The target is Sporulation initiation factor Spo0A C-terminal domain-containing protein, from Eubacteriales.

Target sequence: MSMTTILETLRPFGITRCYKGFPLTVYAIHLAVMEEDRLEEITEKIYRETADHFGCKWTAVERNLRTVVSRAWQVNPDLLCRMAGYPLTAAPTASEFIEIIASYIIRSRQTS

Starting nanobody (VHH), numbered sequentially along the chain: EVQLVESGGGLVQPGGSLTLSCAASGSIFNLYRMAWYRQAPGKKRELVAGITKDGKAGYMDSVKGRFTISRDNAKNSVYLQMNSLRAEDTAVYYCAASNGPLLRGGRLYDYWGQGTLVTVSS

The two are predicted to dock like this:
């Protein structure tokens, strides 16, 4: 699975390579794209594995994802709703955000 | 298997109102989440409003305060009340339904209607 696809998906939210937490975000989403069941145990199956991969604490991964969610919701909430397929009433949780993006990527590959 | 049929479209003046209906065929309508999408000429289909199986409604900002989605499980129907219509609301409106997990399995909605045309023109 290409990391470029995740980058292009995040770009409309202003989340690009210049963003300091970008590698953590991309890897966390990658894990969810490869195995959606990871979202049922997000701390153990996504945050800790991402942290292990990059040599940091899982709390740093979670904090980065909360920041990404806040920015995505601020920058382009309409797109986030369209990707989710339902009108969100508030910023999603980090888990919901990862699920929305991962599901969107999966659907997009099936339609191209 | 579910079939969805929209009705209630038509020509209306700006500021007018219309009620769209979506009748579902099938035995388990009350287990389905439902949504209205619309597609204007030359544009992609876009989400308008959604309603959970428990009746919790949500709206995209472009229609919030003007449109109301509701459901009547006894009649296997979903409605979209459209008030204060504007020219930019002109589109074919589609009803969509799914009973699966919202974001799993690579699809948003399993069933789609054929659409009903709404034209807002002075």

All structures and binding effects here are model predictions, and experiments might show something different.

## Step 1: L102Q/R104Y

With L102Q/R104Y in CDR3, the variant is predicted to match the parent, here the starting design, as a binder. Binder R104 forms salt bridges with target D37 and E40, whereas Y104 rests against target L39. Binder L102 only grazes target A84, and Q102 has no lasting contact. New hydrophobic packing may offset the lost charge pairing, although the two mutations are not separated. Neither is kept.

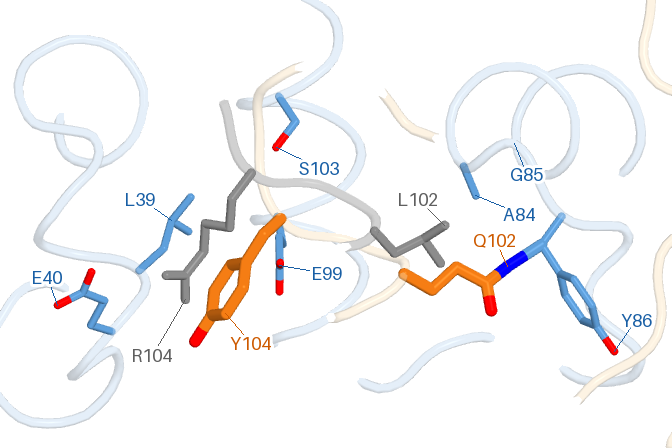
R104Y and L102Q with target residues including L39, E40 and A84; old side chains are gray, new ones orange and target residues blue. These views use one predicted model apiece and draw its polar contacts as dashes; the description keeps to bonds found in a majority of the models.

## Step 2: R107K

Binding by the R107K variant is predicted to surpass that of the parent. This CDR3 position stays positive and, with either side chain, only brushes the target's own R107. The new contact is nearby, a backbone hydrogen bond from binder G105 to target E36, so lysine may let the loop settle differently. The variant becomes the parent.

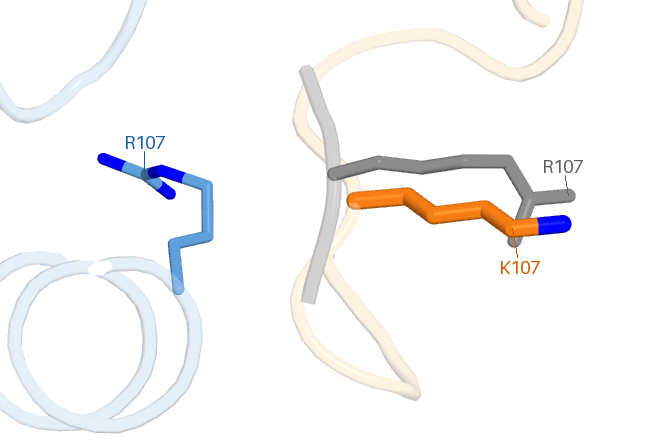
Binder mutation R107K beside the target's R107.

## Step 3: K56H/L108T

With K56H/L108T in place, predicted binding falls sharply. In the parent, CDR2 residue K56 makes a backbone hydrogen bond to target Y86, and CDR3 residue L108 lies against target G85 and R107. The variant cannot be placed reliably on the target. A small, polar threonine may cover that surface poorly, but K56H could also be responsible. The parent stands.

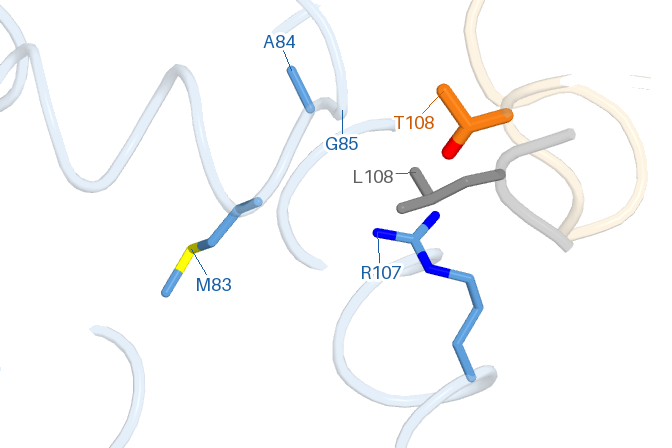
L108T with target M83, A84, G85 and R107.

## Step 4: I51V/G58Y

When I51V/G58Y is introduced in CDR2, the modelled complex is much weaker. Binder I51 and G58 make marginal contact with target Y86 and P87, respectively, and the variant has no well-defined binding mode. Valine only trims a methyl group, while tyrosine adds a ring where there was no side chain. Crowding against the target loop is therefore plausible, though untested on its own. Both mutations are dropped.

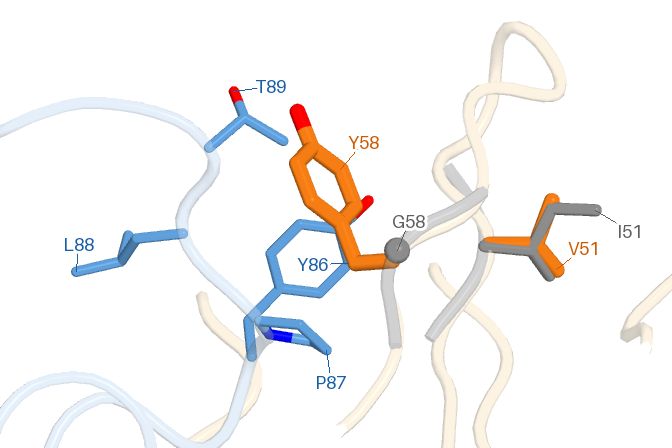
G58Y and I51V laid onto the parent's pose, with target Y86, P87, L88 and T89.

## Step 5: L31I/I51Y

L31I/I51Y, in CDR1 and CDR2, is predicted to favor binding to the target. Binder position 31 has no persistent contact before or after, and Y51, like I51, only skims target Y86.

Elsewhere, binder K53 gains a salt bridge with target E99. Binder K56 loses its backbone hydrogen bond to target Y86, and binder M60 its packing against target P87. This suggests an indirect effect, perhaps a shift in how CDR2 sits, which cannot be assigned to either mutation alone. Both pass into the new parent.

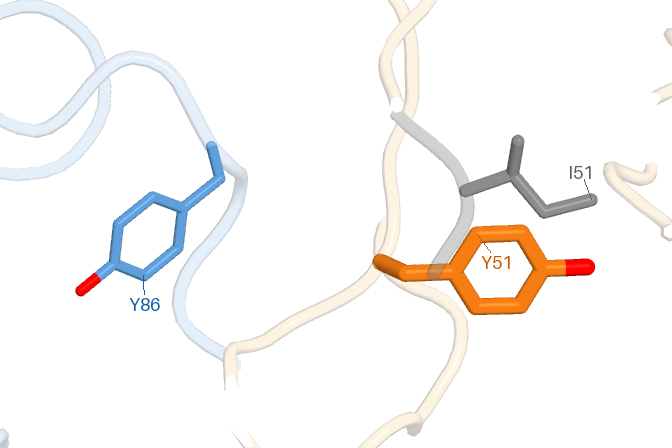
I51Y beside target Y86.

## Step 6: I28S/Y51I

If I28S/Y51I goes ahead, the parent is expected to remain by far the better binder. CDR1 position 28 makes no stable contact in either form, and binder position 51 stays at the edge of target Y86.

The salt bridge between binder K53 and target E99 disappears, and binder T52 now meets target Y86. Binder L103 leaves target A84 and I100 for E36 and L39. Together with step 5, this suggests that Y51 supports a favorable loop arrangement, but I28S may contribute to the loss. The parent keeps I28 and Y51.

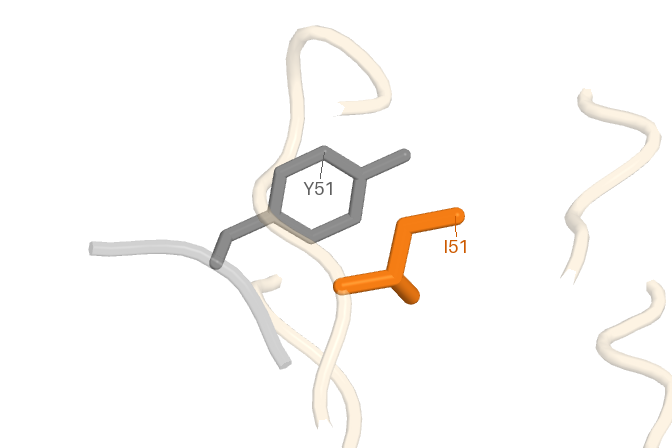
Y51I, with no target residue near enough to be drawn.

## Step 7: G50K

Computed binding by the G50K variant trails far behind that of the parent. Binder G50, in CDR2, lightly touches target P87, and with lysine there no dependable complex emerges. A small contact can still mark a sensitive position: glycine probably leaves room for the target loop, room that a long, charged side chain would take up. G50 stays.

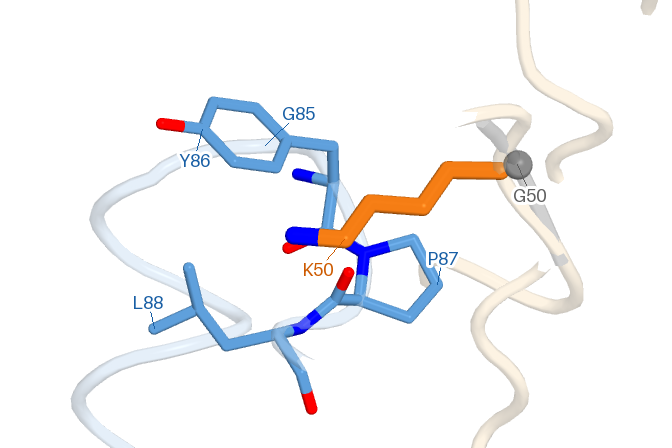
G50K laid onto the parent's pose, with target G85, Y86, P87 and L88.

## Step 8: G100R/K107R

With G100R/K107R in CDR3, predicted binding stays level. Binder position 100 has no lasting target contact as glycine or arginine, and position 107 still only brushes target R107.

Step 2 is thus reversed at no evident cost. Either G100R compensates or the advantage of lysine depends on the surrounding sequence; the contacts do not say which. The parent keeps G100 and K107.

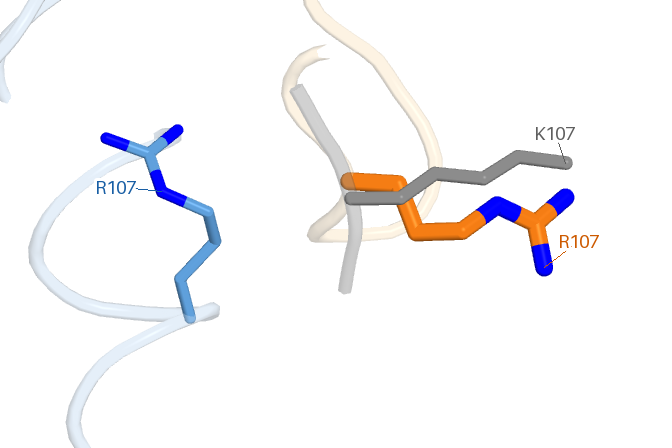
Binder mutation K107R beside the target's R107.

## Step 9: K56R/L102Q

When K56R/L102Q is introduced, the modelled complex is about as tight as before. In CDR2, K56 has no regular contact in this parent, and R56 just reaches target T89. In CDR3, L102 sits against target E99, which Q102 only grazes. That leucine packing seems dispensable, consistent with the level result in step 1. Neither mutation is carried forward.

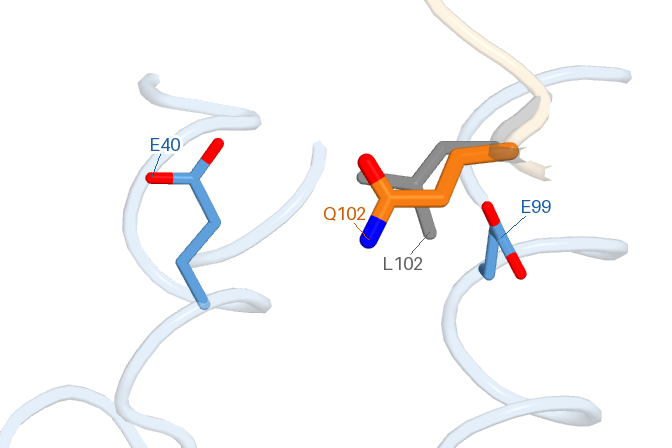
L102Q with target E40 and E99.

## Step 10: L103D

L103D, in CDR3, is predicted to disfavor binding. Binder L103 nestles among target A84, Y86, E99, I100 and S103 and makes a backbone hydrogen bond to E99. D103 exchanges these contacts for a salt bridge with target R107. The ion pair apparently cannot repay the loss of a leucine in a largely nonpolar pocket, where a carboxylate would be costly to bury. L103 stays.

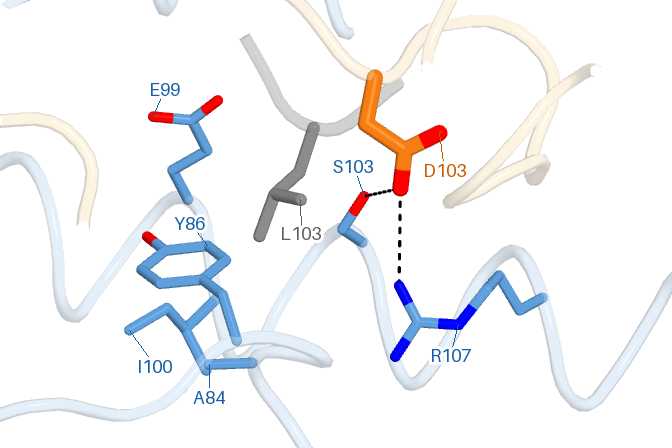
L103D with target A84, Y86, E99, I100, S103 and R107.

## Step 11: G105P

With G105P introduced in CDR3, computed affinity falls steeply. Binder G105 makes a backbone hydrogen bond to target E36. P105 instead presses against target E36 and I106, and neighboring binder R104 loses its salt bridge with target E40. Proline has no amide hydrogen to donate and restricts the backbone, so it probably both removes the bond and distorts the loop. The parent is unchanged.

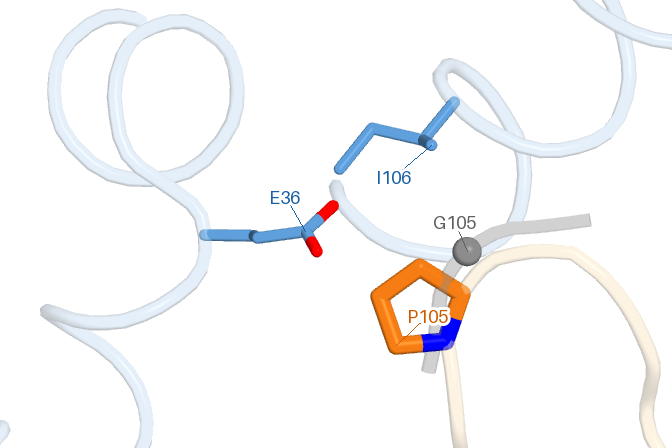
G105P with target E36 and I106.

## Step 12: R104Y/G105N

If R104Y/G105N goes ahead, the parent is predicted to be much the stronger binder. In the parent's CDR3, R104 lies along target E36 and pairs with target D37 and E40, while G105 makes its backbone hydrogen bond to E36. The variant finds no convincing position on the target.

R104Y is tolerated in step 1, which points toward the loss of glycine, as does step 11. The parent and the accompanying mutation both differ from step 1, however, so this remains an inference. Neither mutation is kept.

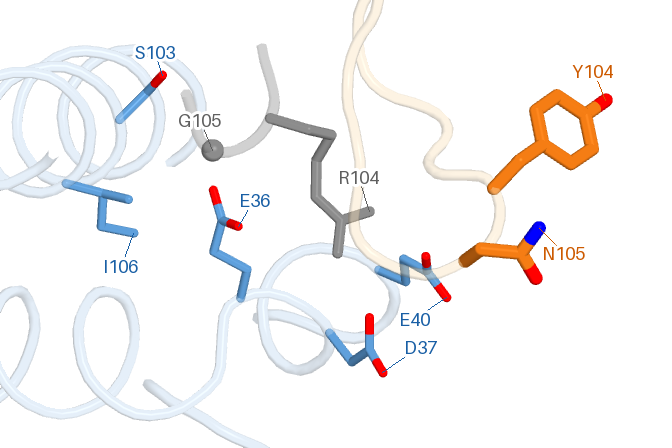
R104Y and G105N laid onto the parent's pose, with target E36, D37, E40, S103 and I106.

## Step 13: G50D

Binding by the G50D variant is predicted to fall far short of the parent's. The light contact of binder G50 with target P87 gives way to an unresolved binding mode. Since negative aspartate fares as badly as positive lysine at this CDR2 position, lack of space is a likelier cause than the sign of the charge. G50 is retained.

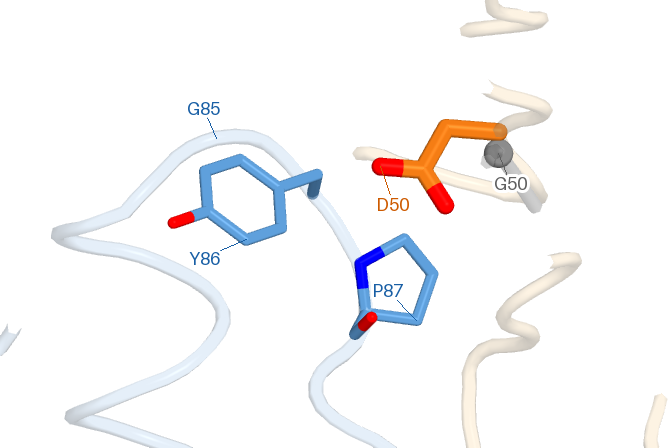
G50D laid onto the parent's pose, with target G85, Y86 and P87.

## Step 14: G50F/Y59M

With G50F/Y59M in CDR2, modelled binding drops greatly. Binder G50 and Y59 both sit at the fringe of target P87, and the variant's placement is too uncertain to read contacts from. Phenylalanine is uncharged and could in principle stack on proline, so the loss again fits a shortage of room, although Y59M may share the blame. Both mutations are discarded.

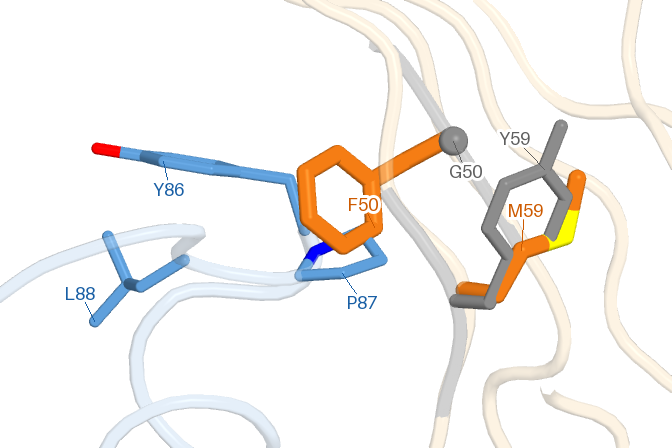
G50F and Y59M laid onto the parent's pose, with target Y86, P87 and L88.

## Step 15: G50Q/K53H

When G50Q/K53H is introduced in CDR2, the predicted complex is far weaker. In the parent, G50 borders target P87, while K53 leans on target Y86 and forms a salt bridge with target E99. The variant has no trustworthy bound structure.

Histidine is shorter than lysine and mostly neutral, so it would probably lose that bridge. Yet every other replacement of G50 also comes with a large loss, so glutamine alone could explain this one. The parent stands.

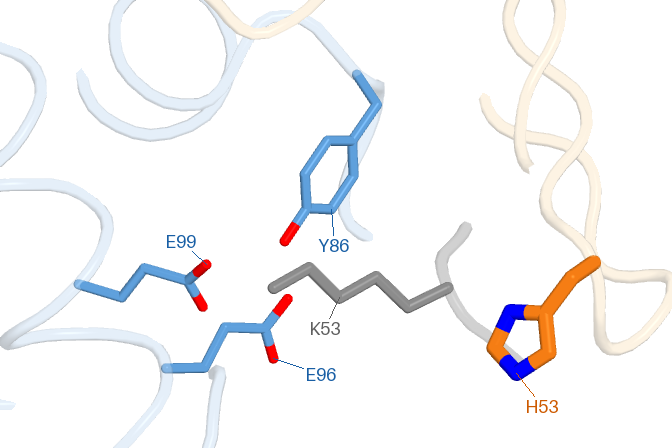
K53H with target Y86, E96 and E99.

## Step 16: A57S/L108I

A57S/L108I, in CDR2 and CDR3, is computed to favor binding. The local contacts hardly change: binder S57 grazes target T89 as alanine does, and binder I108 keeps leucine's packing against target G85 and R107.

Farther away, binder framework residues M60 and D61 come to rest on target D78, and D61 adds a backbone hydrogen bond to it. Binder K53 loses its salt bridge with target E99, and binder L103 its contact with target A84. Binder R104 gives up target E40 and now pairs with E99. The nanobody seems to reseat itself, though which mutation drives this is unclear. The variant becomes the parent.

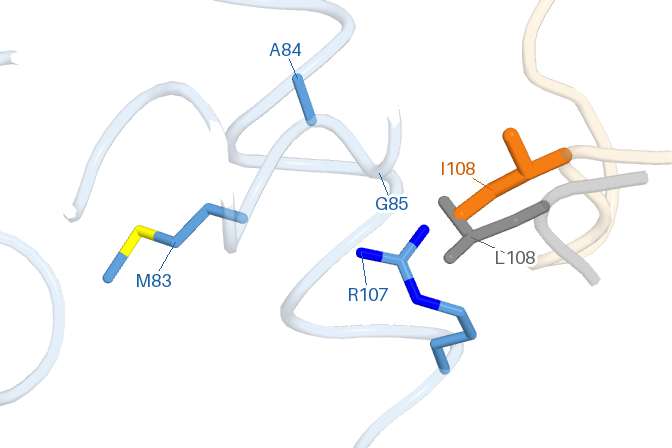
L108I with target M83, A84, G85 and R107.

## Step 17: G58L/R104H

With G58L/R104H introduced, predicted affinity falls a long way. In the parent, CDR2 residue G58 skims target P87, and CDR3 residue R104 lies against target E36 and L39 while bridging to E99. No reliable complex is found for the variant. Leucine may crowd the target loop, as suspected for tyrosine in step 4, and histidine lacks arginine's reach and steady charge. Either could account for the loss, and neither is kept.

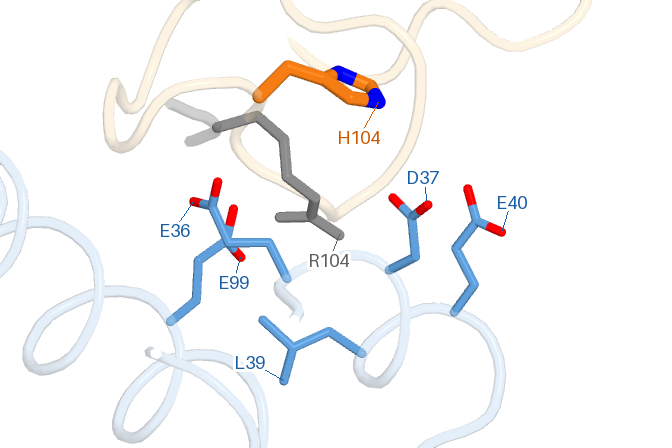
R104H with target E36, D37, L39, E40 and E99.

## Final design

The best design overall comes from step 16. It carries L31I/I51Y/A57S/R107K/L108I and is predicted to bind far better than the starting nanobody, with a confidently modelled interface.

Final sequence: EVQLVESGGGLVQPGGSLTLSCAASGSIFNIYRMAWYRQAPGKKRELVAGYTKDGKSGYMDSVKGRFTISRDNAKNSVYLQMNSLRAEDTAVYYCAASNGPLLRGGKIYDYWGQGTLVTVSS

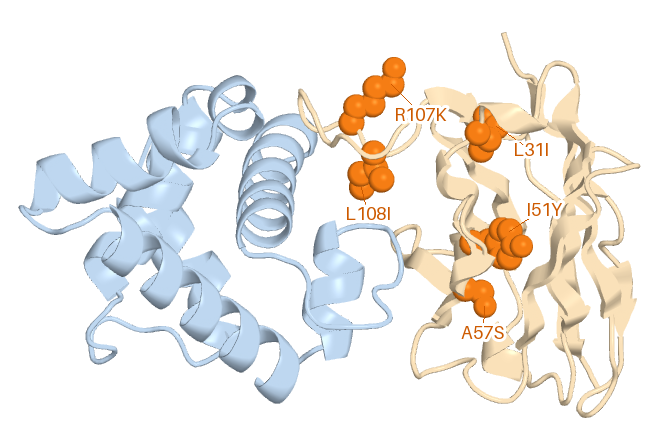
The whole final complex, with the target pale blue, the binder pale orange and side chains that differ from the start as orange spheres.

## What this target wants

The predictions favor a binder that wraps the target's G85, Y86 and P87 loop. Binder L47 covers this stretch, R33 rests on target Y86, and Y37 and Y109 hydrogen-bond to the backbone of target G85. Binder M60 meets the adjoining target helix at D78, C81 and R82. Binder D61 bonds through the backbone to target D78 despite their like charges. These binder positions are never mutated, so their roles rest on the modelled structure alone.

In CDR3, the predictions favor a hydrophobic side chain at 103, where leucine fits among target Y86, E99, I100 and S103. They also favor glycine at 105, with backbone hydrogen bonds to target E36 and Q110, and an aliphatic residue at 108, against target G85 and R107. Binder R104 suits the nearby acidic residues, although tyrosine is tolerated there in one pairing. Binder Y51 appears to help indirectly, and position 102 seems permissive.

The clearest things to avoid, by these predictions, are a charged or bulky side chain in place of binder G50, aspartate at 103 and proline at 105. Bulk at 58, asparagine at 105 and threonine at 108 are also suspect, though seen only in paired mutations. The predicted gains come from mutations that leave their own contacts much the same and preserve the glycines facing the target.